# A nanobody against the ATP synthase epsilon chain

We begin with a 118-residue nanobody that sits across several strands and adjoining loops of its target, the ATP synthase epsilon chain from Desulfurella.

Here is the target: MEKINCTIVTPEKLIVSKEVDQVIAPGIVGEFGVLPNHVPFISILDVGVVKLFYDNLQDKYVVAGGYLEFDNNVANILCDEVFTKDNVTKEEANKALSELESKLNEEKPNTSEYENINKDLLKYKYILNVLFEGEK

And here is the starting binder: QWQLVESGGGLVQAGGSLRLSCTASGFTFSRNLMGWYRQTAGNEREWVAFILASGITIYADSVKGRFTISRDNAKNTVYLQMNSLKPEDTAVYYCATVDRSGPSSFSWGQGTPVTVSS

The two are predicted to dock like this:
């Protein structure tokens, strides 16, 4: 079976580089999947979850915007931020969420600041629900 | 045998320009994202710019509008055109890519020093 060479990188560091069977990513018009030998394409990524499937296993990465490019079984994913269980704690995410909710209550809807706060809120909701679901 | 070789560094006065080059061998250049980082003494390497295999570019805020990353896949070369240079741009500049032949890591060149004098 052919594999996809998948790389996830942020400006700060390399997050992962491995061979996978499938990539699931959060496109701006909806979640999409990539299998080996998919036609070449580029997609803008929204806040959401990148999932890598390999050897009957699954890894999940919360991403905060970015790009995915695919060609000839190479997937390059460049994100502004990427979160895993190893680089954020549930406590940190809960604290950030609470602070952002307070800030949102102080802002007027339909401003760029309000929308930026909402994007950050959604990011931390994904962190809690995807990376820390069912944990105390 | 993945290799990256930077060149083009030197001494330049503030407001001047330099063009850095990085030539790659030992991997499929056209499929790799390429990047530039820089480092001053005693500090961690700082990201400068990336270019995706498709040609999409992104830049650190500190260089946006002054630096341009580009690539020539026929020559296996990535460039960094640095304009309107400032003393704060003084650093050793490294190009980088992902090493796909081993454990997940960046592959780096030896670096090319850039000094911007006032």
């Amino acid at each position: 079976m052919e594999k996809i060479n998948c790389t996830i990188v942020t400006p700060e560091k390399l997050i992962v580089s491995k061979e996978v069977d499938q990539v699931i990513a959060p496109g701006i018009v909806g979640e999409f999947g990539v299998l080996p030998n998919h036609v070449p394409f580029i997609s803008i990524l929204d806040v959401g979850v990148v999932k890598l499937f390999y050897d009957n296993l699954q890894d999940k990465y919360v991403v905060a915007g970015g790009y995915l490019e695919f060609d000839n079984n190479v997937a390059n994913i460049l994100c502004d931020e990427v979160f895993t269980k190893d680089n954020v704690t549930k406590e940190e995410a809960n604290k950030a969420l609470s602070e952002l909710e307070s800030k949102l209550n102080e802002e007027k809807p339909n401003t760029s600041e309000y929308e930026n706060i909402n994007k950050d809120l959604l990011k931390y909701k994904y962190i809690l629900n995807v990376l820390f679901e069912g944990e105390k | 045998q993945w290799q990256l070789v930077e060149s083009g560094g030197g001494l330049v006065q503030a407001g001047g320009s330099l063009r850095l080059s990085c030539t790659a061998s030992g991997f499929t250049f056209s499929r790799n994202l390429m990047g530039w980082y820089r480092q001053t003494a005693g500090n961690e390497r700082e990201w400068v710019a990336f270019i995706l295999a498709s040609g999409i570019t992104i830049y650190a805020d500190s260089v946006k509008g002054r630096f341009t990353i580009s690539r020539d896949n026929a020559k296996n070369t990535v460039y960094l055109q640095m304009n309107s240079l400032k003393p704060e741009d003084t650093a050793v500049y490294y190009c980088a890519t992902v090493d796909r032949s081993g454990p997940s890591s960046f592959s780096w060149g030896q670096g090319t020093p850039v000094t911007v004098s006032s």

Numbering is sequential along each chain, with no antibody scheme. Every structure, and every judgement of whether binding rises, falls or holds, is computed rather than measured.

The binder's CDR2 hydrogen-bonds to target Glu69 and covers target Ile42, Tyr67 and Leu78. CDR1 meets target Asn72, Val74 and Asn76, while CDR3 lies around target Leu14. The binder's framework residues Tyr37 and Trp47 meet target Pro11. Each round is compared with the best design so far, the incumbent.

## Round 1: Ala53→Arg

Within the binder, Ala53→Arg decreases predicted affinity for the target. This CDR2 alanine hydrogen-bonds through its backbone to target Glu69. Arginine could complement that acid, but the variant cannot be placed reliably. Perhaps its bulk disturbs the close backbone approach.

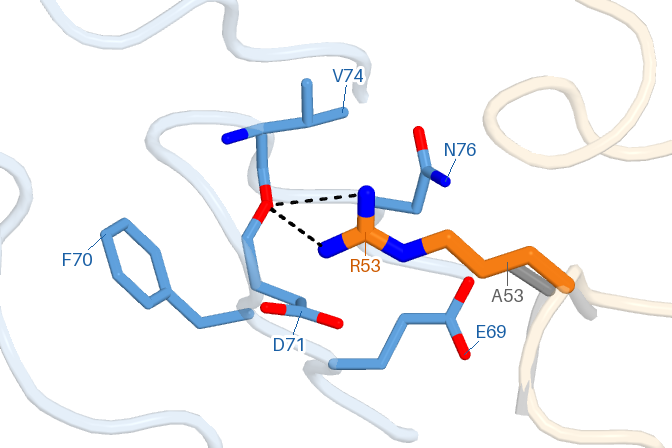
Ala53→Arg near target Glu69 and Asp71, with the old side chain gray, the new one orange and target residues blue. Throughout, dashed lines are the polar contacts of just the one model drawn; the text goes by what most predictions agree on, which may be fewer bonds.

## Round 2: Leu52→Arg

For Leu52→Arg, the computed verdict is an impaired binder. In CDR2, Leu52 rests against target Tyr67, Glu69 and Leu78. Arginine gives no trustworthy arrangement, plausibly because a charge is costly to bury in this partly hydrophobic spot.

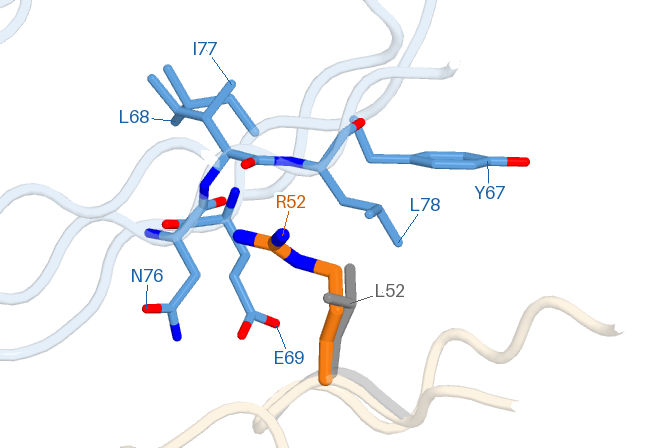
Leu52→Arg, laid onto the earlier design's pose, near target Tyr67, Glu69 and Leu78.

## Round 3: Ser54→Asp

Ser54→Asp amounts to a predicted setback. This CDR2 serine touches target Ile42 and hydrogen-bonds to target Glu69 through both backbone and hydroxyl. The variant's placement is uncertain, but repulsion between neighbouring acids is a reasonable inference.

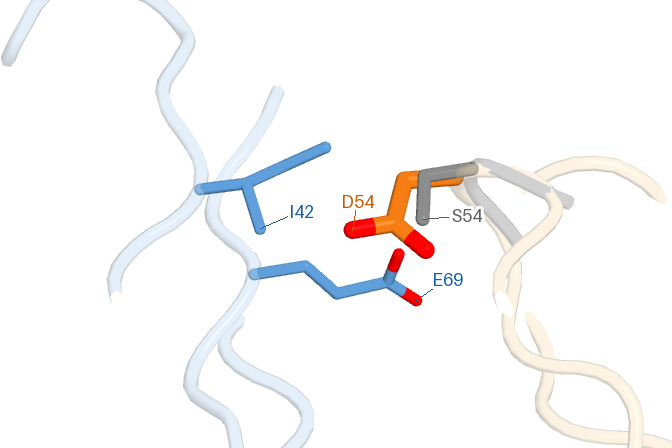
Ser54→Asp, laid onto the earlier design's pose, beside target Ile42 and Glu69.

## Round 4: Leu52→Ile/Ser54→Thr/Phe106→Leu

With Leu52→Ile/Ser54→Thr/Phe106→Leu, modelled binding is down against the incumbent. The CDR2 changes add branching beside the backbone near target Glu69, and CDR3 loses a ring that lies against target Val9, Lys13 and Leu14. No dependable complex emerges, and we cannot single out a culprit.

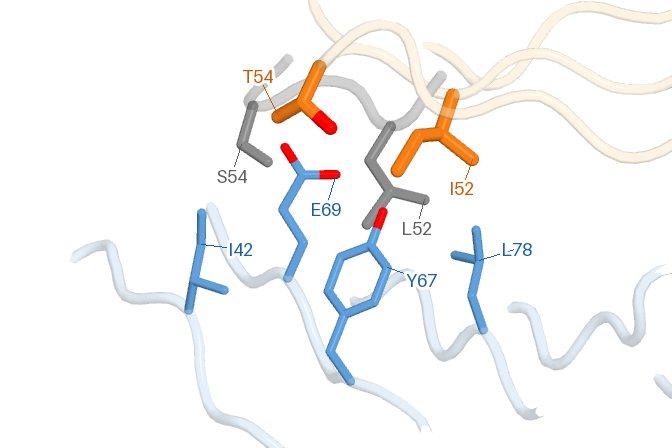
Leu52→Ile/Ser54→Thr with target Ile42, Tyr67, Glu69 and Leu78.

## Round 5: Arg31→Lys

Carrying Arg31→Lys, the binder is about unchanged in predicted binding. In CDR1, lysine keeps arginine's contact with target Asn72 and its backbone hydrogen bond to target Asn76. It adds a salt bridge to target Asp71 but leaves target Val74, while binder Phe106 loses target Val9. These may cancel out, and the incumbent keeps arginine.

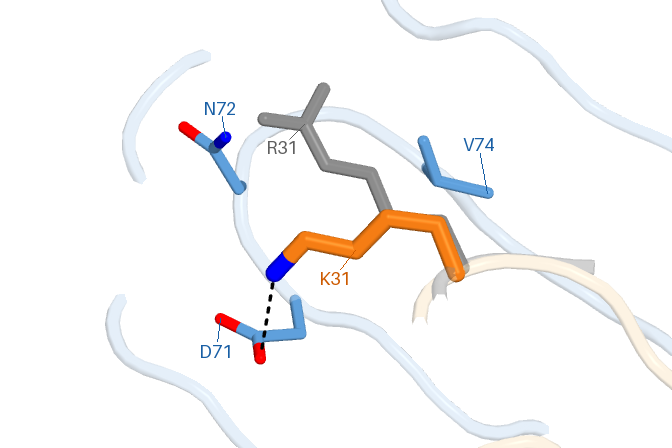
Arg31→Lys beside target Asp71, Asn72 and Val74.

## Round 6: Leu52→His

Following Leu52→His, the target is expected to be bound worse than by the incumbent. We get no reliable new contacts. Like arginine, the polar ring may be a poor substitute for leucine against target Tyr67 and Leu78.

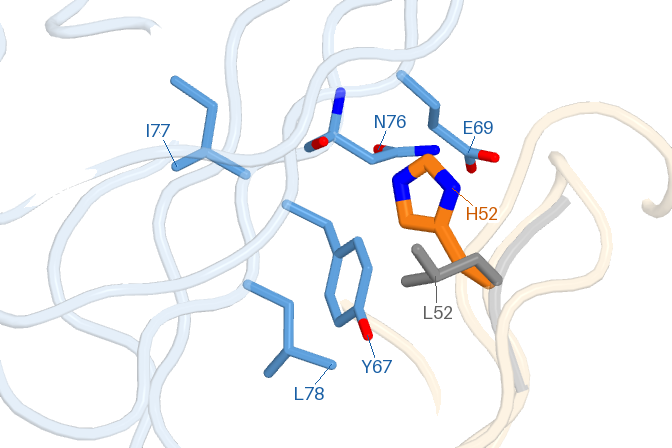
Leu52→His, laid onto the earlier design's pose, near target Tyr67, Glu69 and Leu78.

## Round 7: Ser104→Val

The Ser104→Val change lowers predicted affinity. This CDR3 serine hydrogen-bonds to the backbone of target Ser17. Valine has no hydroxyl and branches at its beta carbon, next to the main chain. Either could matter, though the variant's position is unresolved.

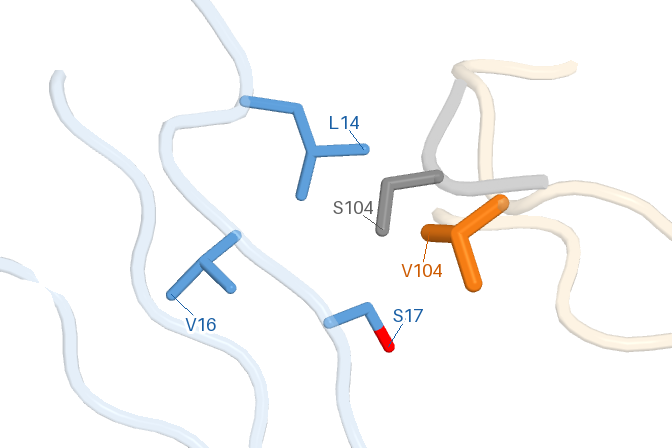
Ser104→Val near target Leu14, Val16 and Ser17.

## Round 8: Ser104→Lys

For Ser104→Lys, the computed verdict is a roughly equivalent binder. Lysine gives up the hydrogen bond and simply leans on target Ser17, suggesting that the bond is replaceable. Serine stays in the incumbent.

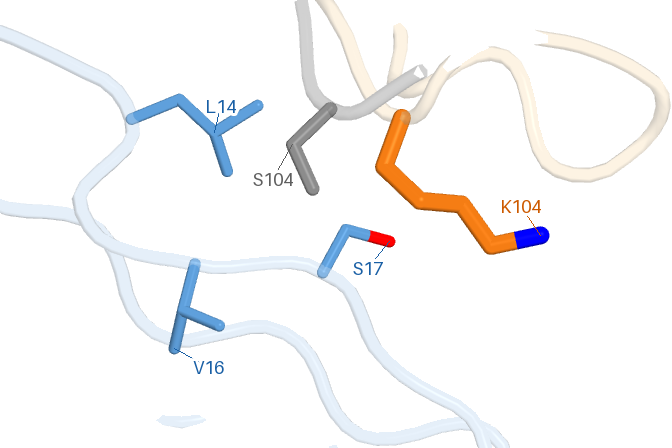
Ser104→Lys near target Leu14, Val16 and Ser17.

## Round 9: Ser104→Thr

In short, Ser104→Thr is a predicted setback. Threonine retains a hydroxyl that could bond to target Ser17, yet no convincing fit appears. It shares valine's beta branch, so shape becomes the likelier explanation.

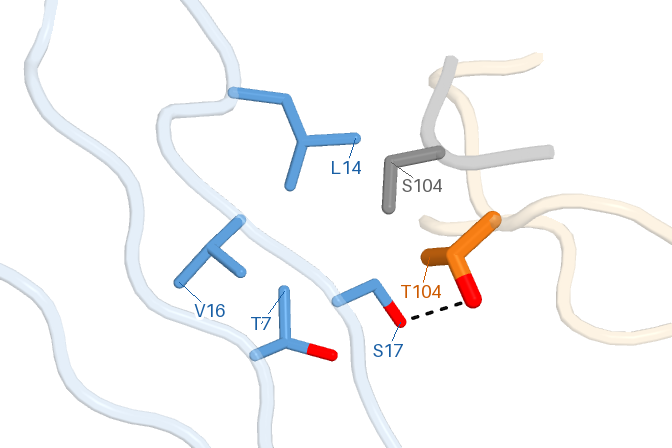
Ser104→Thr with target Thr7, Leu14, Val16 and Ser17.

## Round 10: Leu52→Tyr/Ser54→Asp/Ser104→Asn

Leu52→Tyr/Ser54→Asp/Ser104→Asn takes modelled binding below the incumbent's. The changes bring a large ring toward target Leu78, an acid toward Glu69 and an amide toward Ser17, though their actual contacts are uncertain. Asp54 is unfavorable alone, so we learn little about its companions.

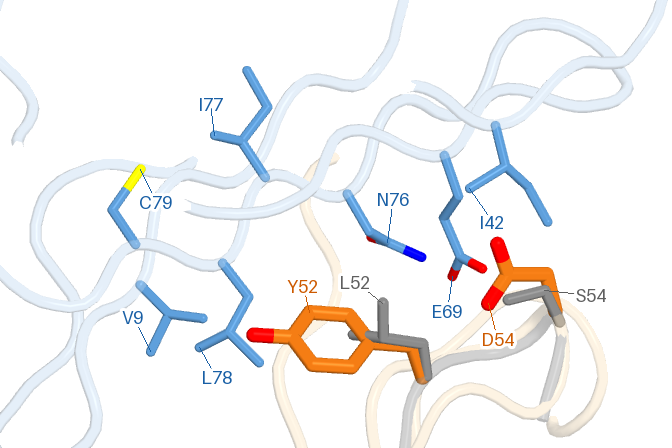
Leu52→Tyr/Ser54→Asp, laid onto the earlier design's pose, near target Ile42, Glu69 and Leu78.

## Round 11: Ser104→Ile

Carrying Ser104→Ile, the binder is impaired in predicted binding. Isoleucine's side chain cannot hydrogen-bond to target Ser17, and its placement is doubtful. Together with valine and threonine, it suggests that this loop position tolerates beta branching poorly.

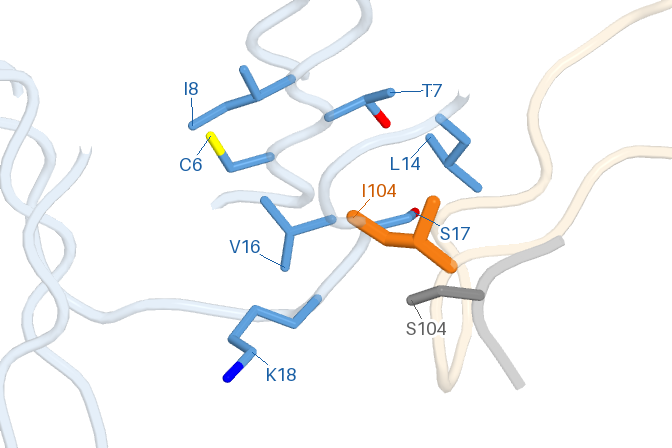
Ser104→Ile, laid onto the earlier design's pose, near target Leu14, Val16 and Ser17.

## Round 12: Val98→Pro

Following Val98→Pro, the target is expected to be bound better than by the incumbent. Both residues touch target Thr7 and Leu14, so the local contacts do not explain the gain. Elsewhere, binder Leu33 now meets target Asn76, and binder Arg100 meets target Asn5. Proline restricts the backbone and may hold CDR3 in a useful shape. We carry it forward.

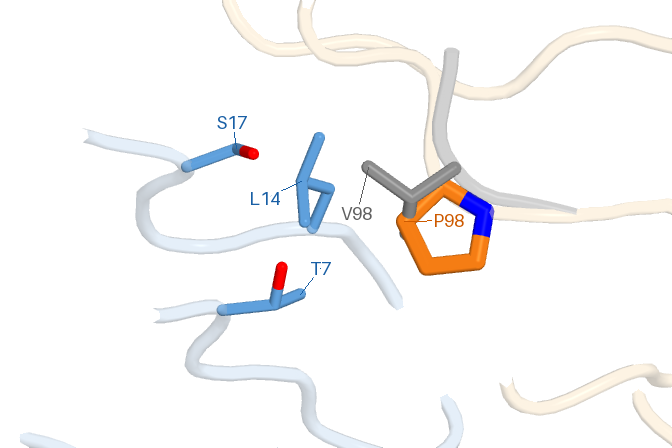
Val98→Pro with target Thr7, Leu14 and Ser17.

## Round 13: Arg31→Leu/Ser54→Leu/Ser104→Leu

Together, Arg31→Leu/Ser54→Leu/Ser104→Leu increase predicted affinity. Binder Leu31 keeps target Val74 and the backbone bond to Asn76, adding Asp71 and Asn72. Binder Leu54 loses the hydroxyl bond to target Glu69, keeps the backbone bond and the Ile42 contact, and reaches Asp71. Binder position 104, which in the incumbent touches only target Leu14, extends to Val16 and Ser17.

Contacts shift elsewhere too: binder Leu52 gains target Tyr67, for example, while binder Phe50 loses target Val9. Broader packing plausibly outweighs the lost hydroxyl bond, but no single leucine can take the credit. All three join the incumbent.

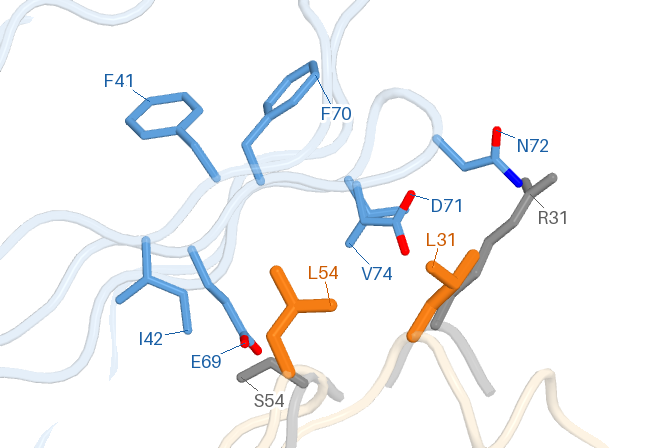
Arg31→Leu/Ser54→Leu with target Ile42, Glu69, Asp71, Asn72 and Val74.

## Round 14: Leu31→Thr/Ile58→Met/Leu104→Phe

For Leu31→Thr/Ile58→Met/Leu104→Phe, the computed verdict is a greatly impaired binder. The shorter threonine loses target Asp71 and Asn72. Methionine, in CDR2, trades target Tyr67 for Asp80, and phenylalanine touches target Ile15 in place of Leu14, Val16 and Ser17. Poorer packing at several sites may add up.

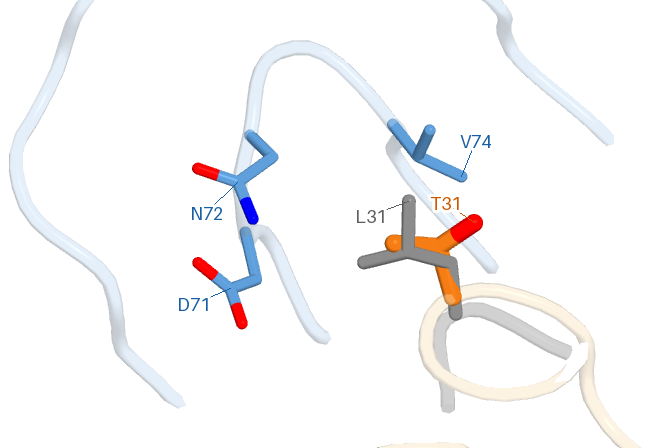
Leu31→Thr beside target Asp71, Asn72 and Val74.

## Round 15: Leu31→Tyr/Leu33→Thr/Leu54→Thr

Leu31→Tyr/Leu33→Thr/Leu54→Thr comes out as a large predicted setback. It replaces the leucines lying against target Asp71, along with CDR1's Leu33, which only grazes the target. Lost packing is plausible, but without a credible structure the cause remains open.

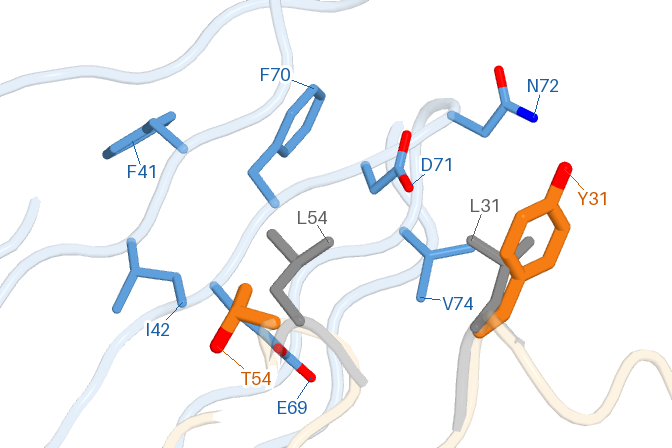
Leu31→Tyr/Leu54→Thr, laid onto the earlier design's pose, near target Ile42, Glu69 and Asp71.

## Round 16: Ser105→Glu

With Ser105→Glu, modelled binding is up against the incumbent. Old and new residues alike merely brush target Leu14, so direct contact does not explain it. Binder Arg100 gains target Thr7 and binder Leu104 gains target Ile15, hinting at an adjustment of CDR3. We keep the glutamate.

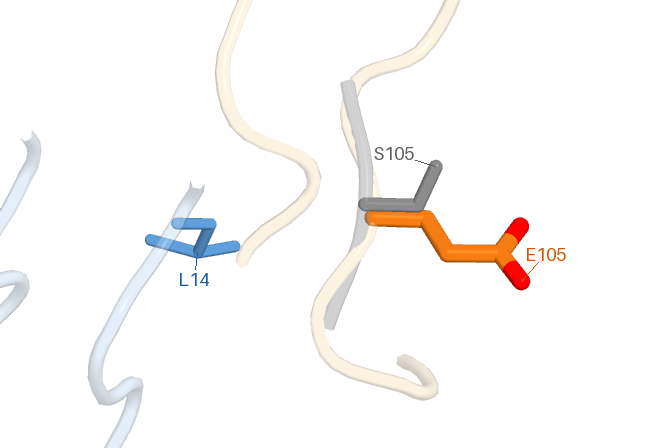
Ser105→Glu near target Leu14.

## Round 17: Phe106→Gln

Carrying Phe106→Gln, the binder is severely impaired in predicted binding. The ring covers target Val9 and Lys13, whereas glutamine meets Leu14. Binder Pro98 also loses target Val9, and binder Tyr37 its packing against target Pro11. New contacts with target Thr7 apparently cannot replace this hydrophobic cover.

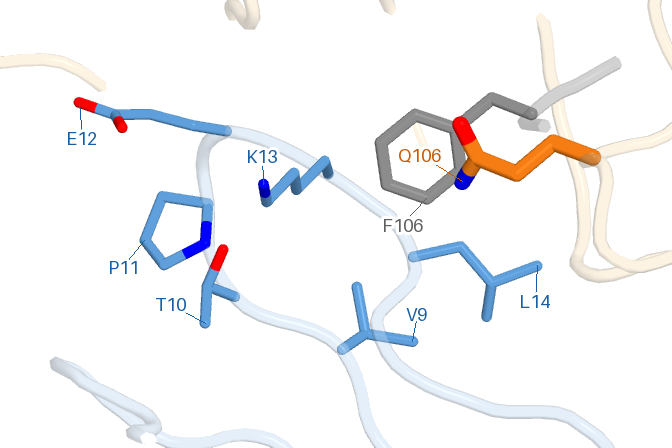
Phe106→Gln with target Val9, Pro11, Lys13 and Leu14.

## Round 18: Leu33→Tyr

Following Leu33→Tyr, the target is expected to be bound worse than by the incumbent. Leucine skims target Val9, Asn76 and Leu78. Tyrosine presses against them and hydrogen-bonds to target Thr7 and the backbone of Ile77. These richer contacts do not explain the loss, though crowding or the cost of stripping water from the hydroxyl might.

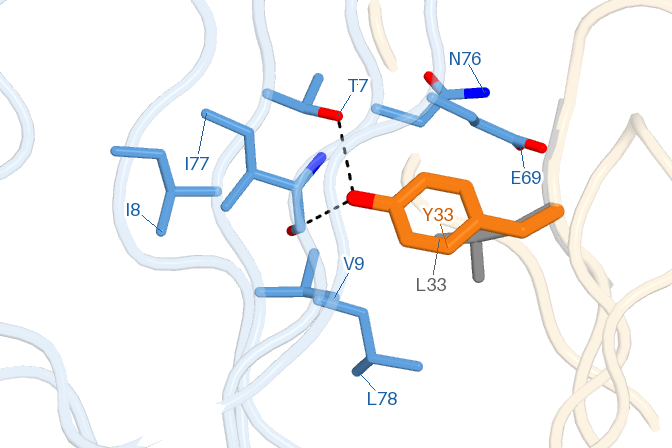
Leu33→Tyr with target Thr7, Val9, Asn76, Ile77 and Leu78.

## Arg31→Leu/Ser54→Leu/Val98→Pro/Ser104→Leu/Ser105→Glu together

The best design overall comes from round 16. Its interface is confidently modelled, and it is predicted to bind far better than the start.

Its sequence is: QWQLVESGGGLVQAGGSLRLSCTASGFTFSLNLMGWYRQTAGNEREWVAFILALGITIYADSVKGRFTISRDNAKNTVYLQMNSLKPEDTAVYYCATPDRSGPLEFSWGQGTPVTVSS

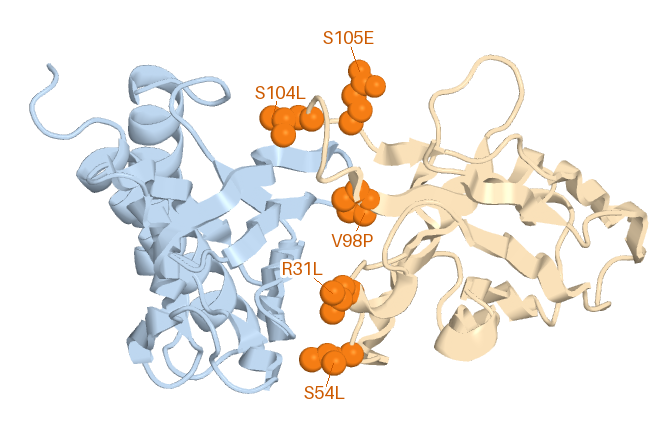
The whole final complex, target pale blue and binder pale orange, with side chains that differ from the start as orange spheres.

## What this target wants

The predictions favor hydrophobic coverage anchored by backbone hydrogen bonds, from binder positions 53 and 54 to target Glu69 and from position 31 to target Asn76. The binder's aromatic Tyr37, Trp47 and Phe50 surround target Pro11, while its Ile56 and Ile58 cover target Tyr67, though none of these is tested alone.

Single changes support the binder's Leu52, small Ala53, rigid Pro98, aromatic Phe106 and, probably indirectly, Glu105. Leucines at binder positions 31, 54 and 104 are favored as a set.

On the binder, the predictions argue against arginine or histidine at 52, arginine at 53, aspartate at 54, beta branching at 104 and glutamine at 106. They also disfavor tyrosine at 33, where a modest leucine does better despite touching the target less.